This site asks a binder to satisfy several demands in a small space. Positive side chains stand close to a lone acid, small and greasy residues leave shallow ground between them, and exposed strand backbone offers hydrogen bonds to whatever can reach it. A binder has to balance charge, cover the greasy parts and use the backbone at the same time.

The target is a Nuclear transport factor 2 family protein from Gammaproteobacteria bacterium. The binder is a 90-residue minibinder.

Target sequence: MTTNAKAIVEAAIAALNAGDGEAFMATLADDIAWQFFGSHRFAGTFTGKQALGEGLFAVVDATMIDGLKVEVRKIIADGDCVVVEAKGDARSKAGLDYNNDYCLVFEVTNGKISHAREYLDSELVTRVFGPA

Starting binder sequence: SHDEDDEDLANLSPDDVAQIKSNRARELEEQGVDVEDLESEDVELDEEQERLIRNFVRNPYADAFDKIVEKYGLKGFYQMFLAAEKKGLL

This is the structural model for those sequences.
């Protein structure tokens, strides 16, 4: 097939780690649904690139020295579903480590990430980014 | 008025304080600063410095760090943070 879901997700992670927001957003569908579980300020679903940019990445930029870099531990792909296990390697401007443990489930549609479900340590989000 | 934020100065856990100290010390050492010498100094905070560091401790999620560093540099921030620790403001 002409589409490789794993490669698309790898490109998104590479863009994230490079701090290339434009390249990262280009991997996403216009109607992306990015869902966070748990009880923290980002919990819920960001629908569309504008909501994701304003609701998540603007807050990240204000809080973190150099974005949300990750080290991939494992990628499992089955068709258009891609699961990523990763470890954060990030630091807030205040000097707090933000080395969360992530599990992300991506759905790829028409060569773009159309849905993401993100699981993480909610307590660490609250310690570093503050309460809702 | 009365400062009800004194209880909020405990927003930084002992682990948070240790992380901040370690990360800033490492950064300063990379710049050639003798961190052990800074740690031995007895720096007294003036009123503005105390106000700025209290704001940082209360709300480390905002640009409070940037405001301190713009005026005092990273070395100054570290000295202010250590002085605040000695005074029990953290």
């Amino acid at each position: 097939m002409t589409t490789n879901a794993k490669a698309i997700v790898e490109a998104a992670i590479a863009a994230l780690n490079a701090g290339d927001g434009e390249a990262f957003m280009a991997t996403l569908a216009d109607d992306i649904a990015w869902q966070f579980f748990g009880s923290h300020r980002f919990a819920g679903t960001f629908t569309g690139k504008q909501a994701l940019g304003e609701g998540l990445f603007a807050v990240v930029d204000a809080t973190m020295i150099d974005g949300l870099k990750v080290e991939v531990r494992k990628i499992i792909a089955d068709g258009d579903c891609v699961v990523v296990e990763a470890k954060g390697d990030a630091r807030s401007k205040a000097g707090l480590d933000y080395n969360n443990d992530y599990c992300l489930v991506f759905e790829v549609t028409n060569g773009k990430i159309s849905h993401a479900r993100e699981y993480l340590d909610s307590e660490l989000v609250t310690r570093v980014f503050g309460p809702a | 008025s009365h400062d009800e934020d004194d209880e909020d100065l405990a927003n930084l856990s002992p682990d948070d304080v240790a992380q901040i100290k370690s990360n800033r010390a490492r950064e300063l050492e990379e710049q050639g600063v003798d961190v052990e010498d800074l740690e031995s100094e007895d720096v007294e905070l003036d009123e503005e410095q105390e106000r700025l560091i209290r704001n940082f401790v209360r709300n480390p999620y905002a640009d409070a760090f940037d405001k301190i560093v713009e005026k005092y540099g990273l070395k100054g921030f570290y000295q202010m943070f250590l002085a605040a620790e000695k005074k029990g403001l953290l």

On the target, the positive residues are R91, K93 and R127, the acid is D97, and A94, G95 and L96 lie between them along the chain. The binder's first helix supplies most of the contacts: D16 pairs with R127, Q19 and N23 reach D97 and nearby backbone, and I20 covers G95 and L96. F56, F65 and the loop residue Y61 add aromatic surface. The structures are models, and whether a substitution strengthens, weakens or maintains binding is likewise calculated, not measured.

Trial 1: D15E and Q19H

Both substitutions fall on the binder's first helix. D15 has no steady contact with the target, while the side chain of Q19 hydrogen-bonds to the backbone of target D97 and packs against that residue. Together, D15E and Q19H are predicted to diminish binding, so the starting design remains the template. The model does not settle on a reliable pose for the pair, so no new contacts can be read. Losing the glutamine's hydrogen bond may contribute, but the trial cannot separate the two changes.

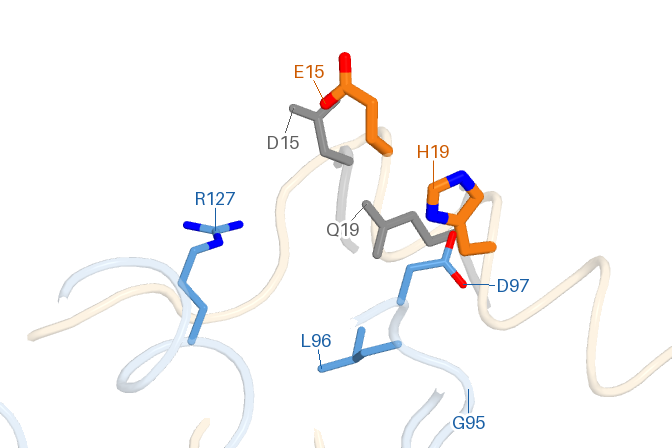
Close-up of D15E and Q19H near target residues G95, L96, D97 and R127, with the old side chains in gray, the new ones in orange and the target's residues in blue. These views use one predicted model apiece and draw its polar contacts as dashes; some don't hold up in repeat predictions, and the text doesn't count them.

Trial 2: I20Q

I20 sits on the first helix, where its greasy side chain packs on target G95 and L96. I20Q replaces it with a polar amide. Predicted binding is diminished, and the template stays as it is. The variant's placement is too uncertain to list contacts. A plausible reason is that an amide is a poorer partner than isoleucine for the greasy side chain of L96.

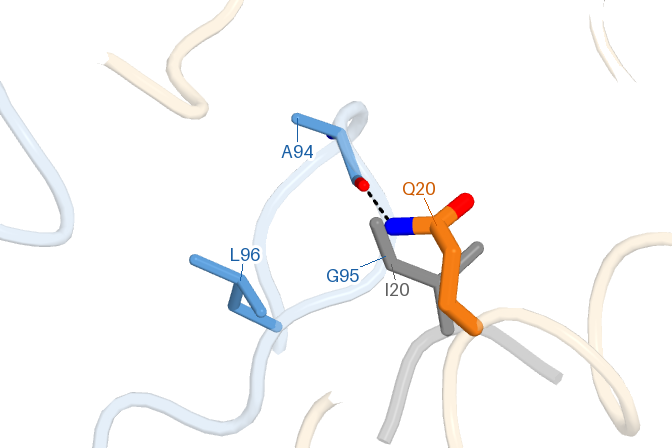
Close-up of I20Q beside target residues A94, G95 and L96.

Trial 3: I20E

The same isoleucine, still packed on G95 and L96, now gives way to a negatively charged side chain. I20E, too, is predicted to diminish binding, and the template is kept. Again the model offers no dependable pose. Glutamate probably fails to replace the isoleucine's greasy contact, and the positive residues elsewhere on the site do not appear to make up for that.

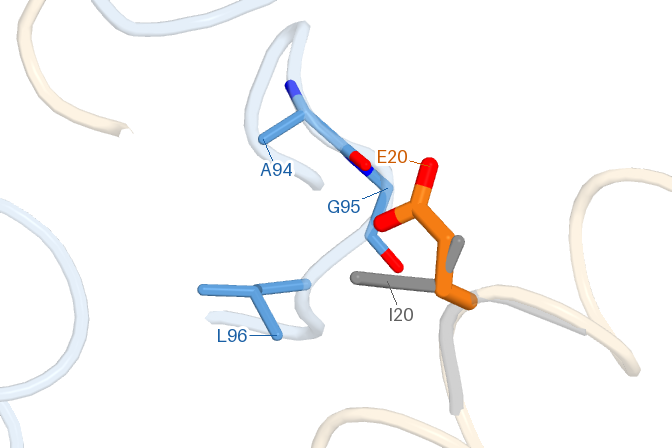
Close-up of I20E, laid onto the earlier design's pose, beside target residues A94, G95 and L96.

Trial 4: Q19R

Q19 returns, this time on its own. In the template its side chain bonds to the backbone of D97 and packs on the same residue. Q19R brings in a longer, positively charged side chain. The substitution is predicted to diminish binding, leaving the template unchanged. No trustworthy arrangement emerges for R19. One likely difficulty is charge: D97 could attract an arginine, but R127 is also close by and would repel it.

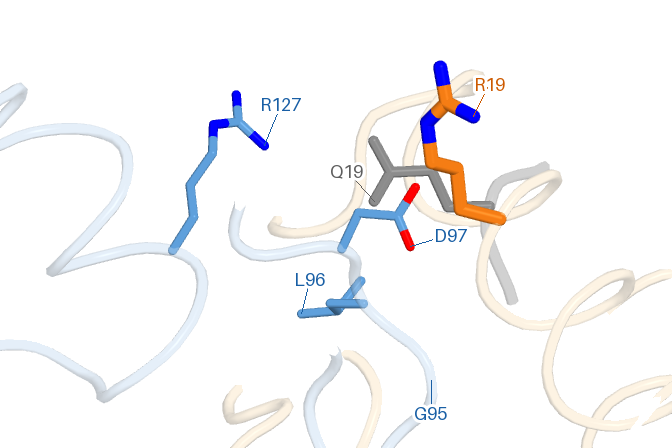
Close-up of Q19R near target residues G95, L96, D97 and R127.

Trial 5: R24F

R24, also on the first helix, uses its side chain to hydrogen-bond to the backbone of target K93. R24F removes the charge and puts an aromatic ring in its place. Predicted binding is roughly unchanged, so the template is not replaced. F24 packs on A94 and G95, and binder N23 gains a hydrogen bond to R91. The new packing may offset the lost bond to K93's backbone.

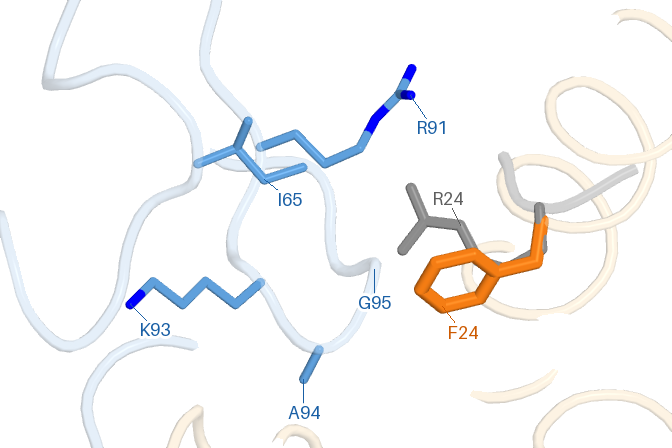
Close-up of R24F with target residues I65, R91, K93, A94 and G95.

Trial 6: Y61L

Y61 lies in the loop before the binder's fourth helix, and its ring packs across target R127, F129, G130 and P131. Y61L keeps a greasy side chain but gives up the aromatic ring and the hydroxyl. The computed effect is close to neutral, and the template carries on with its tyrosine. L61 has no well-defined pose, so the contacts cannot explain the result. It does suggest that the tyrosine's broad packing is not essential.

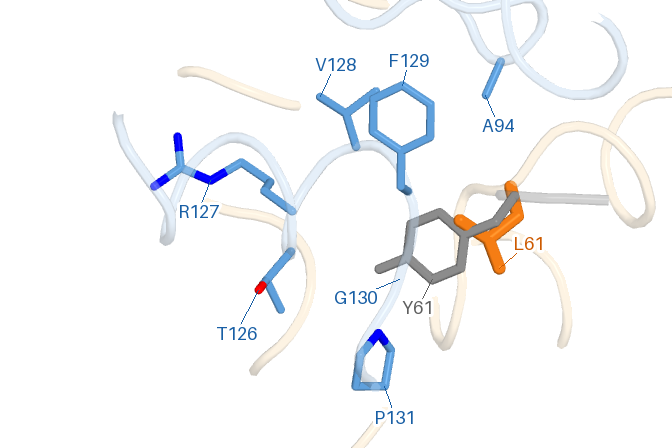
Close-up of Y61L near target residues A94, T126, R127, V128, F129, G130 and P131.

Trial 7: A10S and Y61S

This trial pairs two loop positions. A10 has no steady target contact; Y61 still packs on R127, F129, G130 and P131. Both become serine, small and polar. The pair is predicted to boost binding, and both substitutions are carried into the template. S10 still makes no steady contact, and S61 only grazes A94, while binder A62 now packs on K93. Shedding the bulky ring may let the neighboring residue sit closer, though the credit cannot be divided between the two serines.

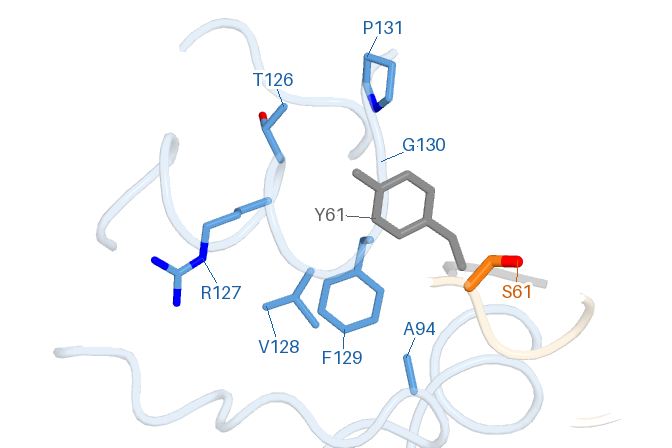
Close-up of Y61S near target residues A94, T126, R127, V128, F129, G130 and P131.

Trial 8: P60Q

P60 immediately precedes S61 in the loop and makes only slight contact with target A94. P60Q trades a rigid, ring-closed residue for a flexible polar one. Binding is predicted to diminish sharply, so the template keeps its proline. Q60 has no reliable pose. Such a large effect from so light a contact hints that the proline matters more for holding the loop's shape than for touching the target.

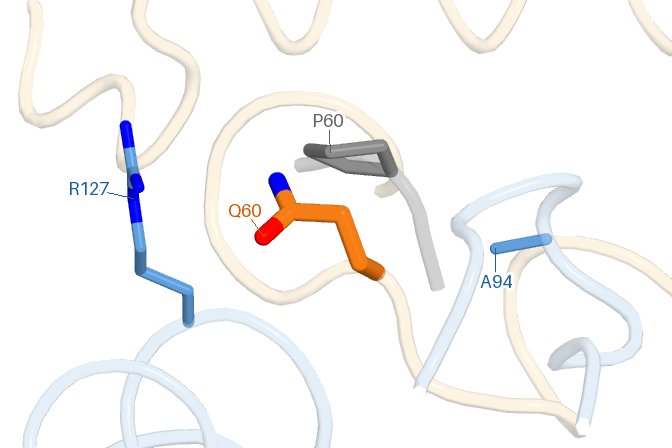
Close-up of P60Q near target residues A94 and R127.

Trial 9: R24K

In the current template, the side chain of R24 hydrogen-bonds to the backbone of both K93 and A94. R24K keeps the positive charge on a slimmer end group. This substitution is predicted to boost binding, and K24 enters the template. The new lysine bonds to the backbone of K93 but no longer to that of A94. With one contact fewer, the listed interactions do not explain the gain.

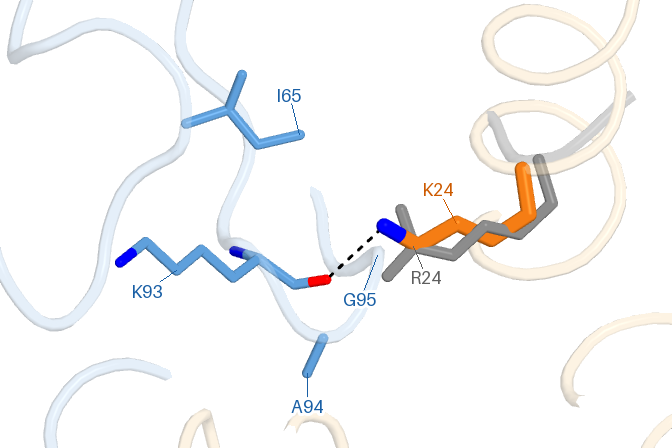
Close-up of R24K with target residues I65, K93, A94 and G95.

Trial 10: A62I

Binder A62 opens the fourth helix and packs on target K93. A62I puts a much bulkier greasy side chain in that spot. The prediction is a large drop in binding, and the template retains alanine. The model finds no dependable pose for I62. Crowding is the likely explanation, since the added bulk must fit where a very small side chain already meets the target.

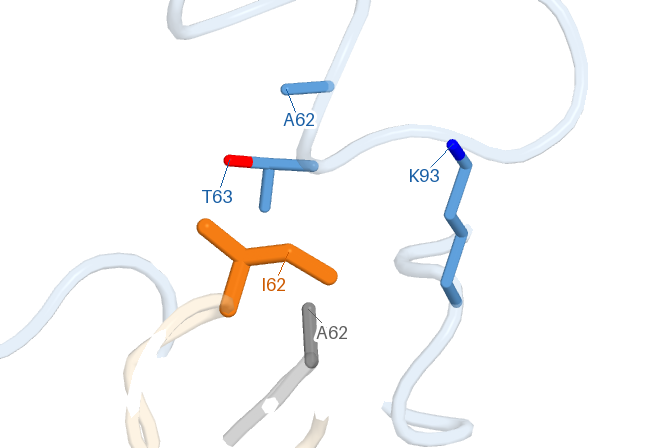
Close-up of A62I on the binder, near target residues A62, T63 and K93.

Trial 11: D16E

D16, on the first helix, packs on L96 and forms a salt bridge with R127. D16E preserves the negative charge and lengthens the side chain. It is predicted to boost binding, so E16 joins the template. E16 keeps both contacts, and the backbone of binder N11 gains a hydrogen bond to R127. The longer acid may suit this pairing better, with the added bond as a possible contributor.

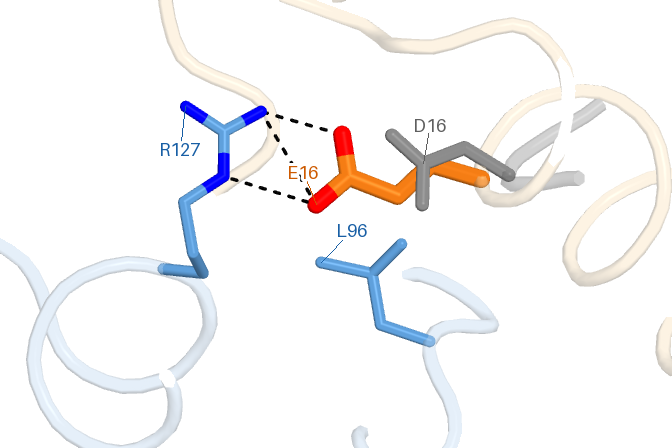
Close-up of D16E with target residues L96 and R127.

Trial 12: E16G and S61D

E16 now holds the salt bridge to R127 and packs on L96, while S61 lightly meets A94. The trial removes the first side chain altogether and gives the second a negative charge. Together they are predicted to diminish binding severely, and neither is kept. G16 only brushes L96, the salt bridge is gone, and so is N11's backbone bond to R127. D61 makes faint contact with V128 and F129, and P60 newly packs on L96. Losing the charge pair is a likely factor, but the effect of S61D remains unseparated.

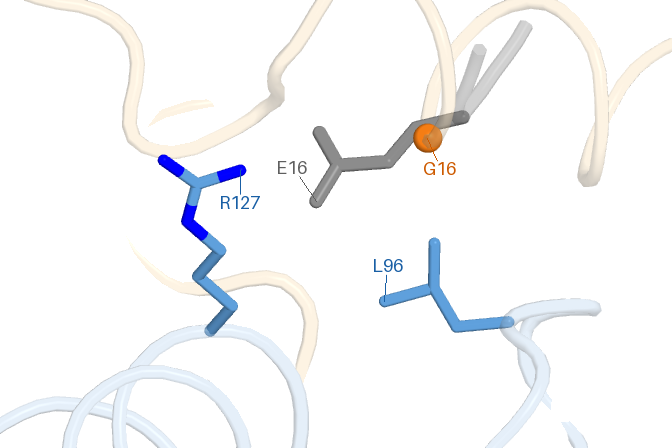
Close-up of E16G near target residues L96 and R127.

Trial 13: A62P

Binder A62, packed on K93, is tested again, now with a rigid ring in place of its methyl group. A62P is predicted to diminish binding, and alanine stays in the template. P62 shifts its packing to the target's own A62 and T63, giving up K93. As the ring is bulkier and stiffer than alanine, it may disturb the close fit at the start of this helix.

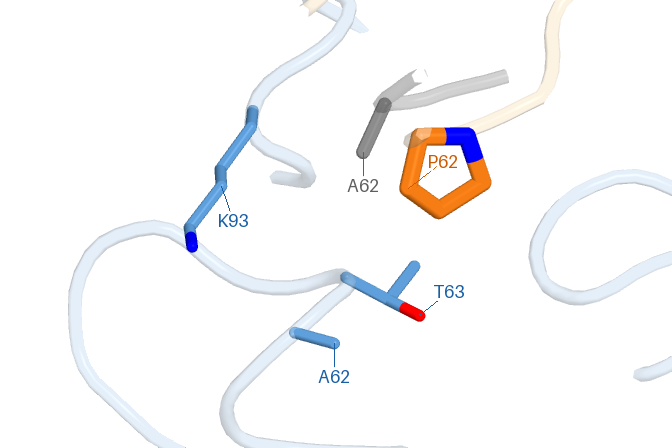
Close-up of A62P on the binder, near target residues A62, T63 and K93.

Trial 14: I20H

I20 still covers G95 and L96 in the template. I20H offers a ring in its place, but a polar one. Predicted binding falls heavily, and the isoleucine remains. H20 cannot be placed with confidence. As with glutamine and glutamate here, the probable cost is the loss of a purely greasy side chain facing L96.

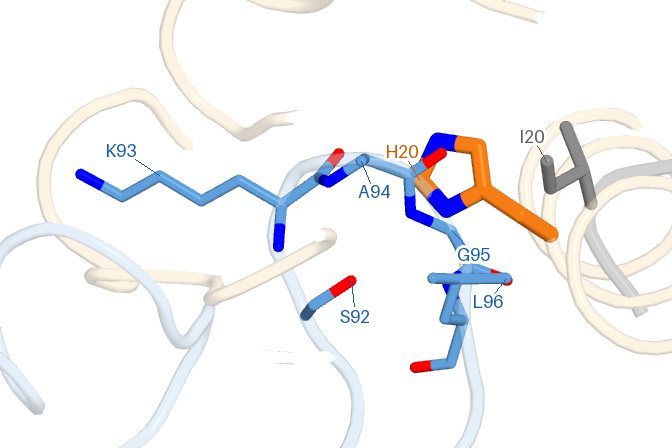
Close-up of I20H, laid onto the earlier design's pose, near target residues S92, K93, A94, G95 and L96.

Trial 15: Q19K

Q19 continues to bond to D97's backbone and pack on that residue. Q19K substitutes a positive charge that could pair with the acid. The substitution is nevertheless predicted to diminish binding by a wide margin, so glutamine stays. K19 does form a salt bridge with D97. Yet N23 loses its packing on R91 and its hydrogen bonds to D97 and the backbone of G95. P60 gains packing on L96 and R127, and binder A62 gains a backbone-to-backbone bond with V128. The new charge pair probably does not repay the loss of N23's contacts.

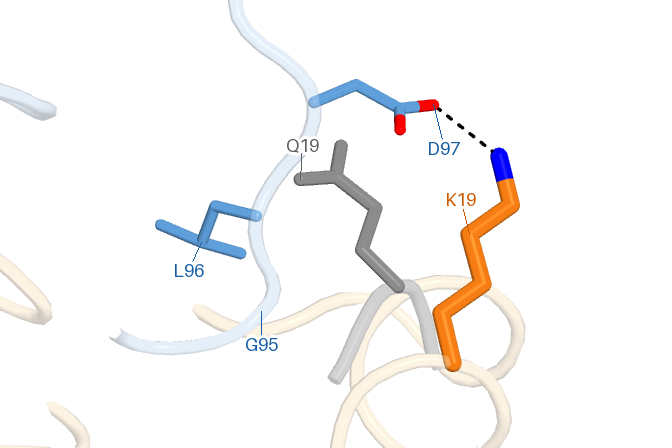
Close-up of Q19K with target residues G95, L96 and D97.

Trial 16: L12S

L12 lies in the loop before the first helix and has only marginal contact with R127. L12S swaps its greasy side chain for a small polar one. A large loss of binding is predicted, and the template keeps leucine. S12 touches R127 just as lightly, so the interface contacts do not account for the drop. Leucine may instead help to support the binder's own fold.

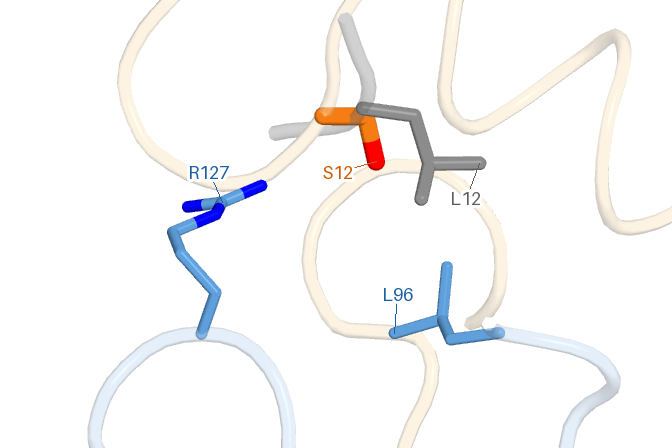
Close-up of L12S near target residues L96 and R127.

Trial 17: S61M

S61 makes slight contact with A94. S61M replaces it with a long, flexible, greasy side chain. Predicted binding stays about level, so serine is retained. M61 packs on V128, F129 and G130, but this extra surface brings no clear computed gain. Filling the space beside this loop seems to matter little.

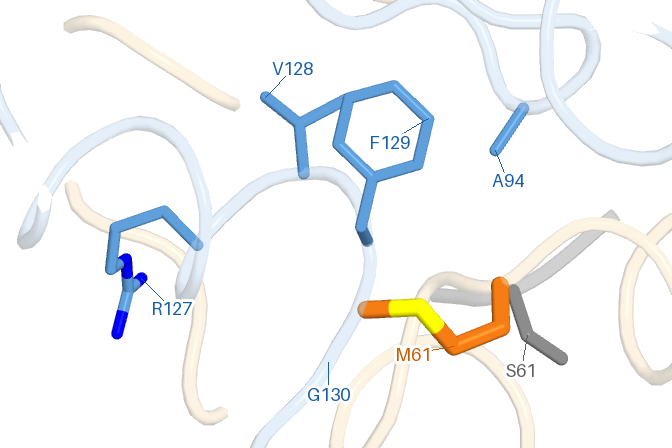
Close-up of S61M near target residues A94, R127, V128, F129 and G130.

What this target wants from a binder

The overall best design is the template after trial 11, carrying A10S, D16E, R24K and Y61S. Its predicted binding is far stronger than the starting design's.

Final binder sequence: SHDEDDEDLSNLSPDEVAQIKSNKARELEEQGVDVEDLESEDVELDEEQERLIRNFVRNPSADAFDKIVEKYGLKGFYQMFLAAEKKGLL

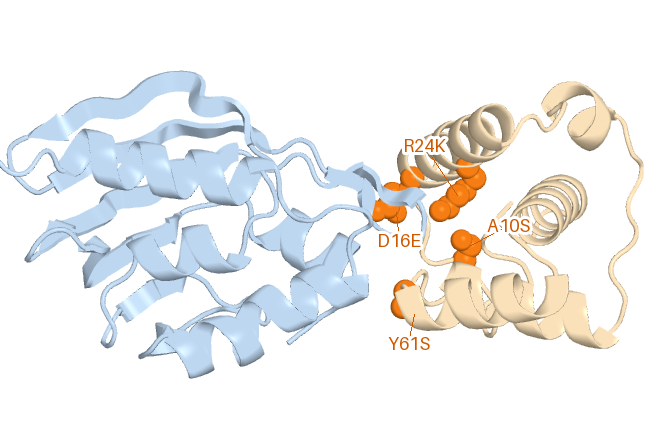
The whole final complex, with the target in pale blue, the binder in pale orange and the side chains that differ from the start shown as orange spheres.

The predictions favor a first helix that divides its work. Position 16 wants an acid to meet R127, with glutamate preferred over aspartate; the trial that removed it also changed position 61, so the cost of that loss alone is uncertain. Position 19 favors neutral glutamine, which bonds to D97's backbone. Arginine and lysine both do worse there, even though lysine pairs with the acid. Position 20 needs a greasy side chain over G95 and L96, and polar replacements are best avoided. N23 was never substituted, but its contacts with R91, G95 and D97 look worth protecting.

Position 24 is more forgiving: lysine is favored over arginine, while phenylalanine roughly matched arginine in the starting design. In the loop and the helix after it, the predictions favor keeping P60 and a small alanine at 62, where both isoleucine and proline do worse. Position 61 tolerates varied side chains, and serine there is favored only in combination with A10S. L12 also deserves to be kept, despite its faint contact with the target. The broader lesson is to match charge and grease locally, and not to assume that a new contact improves the whole interface.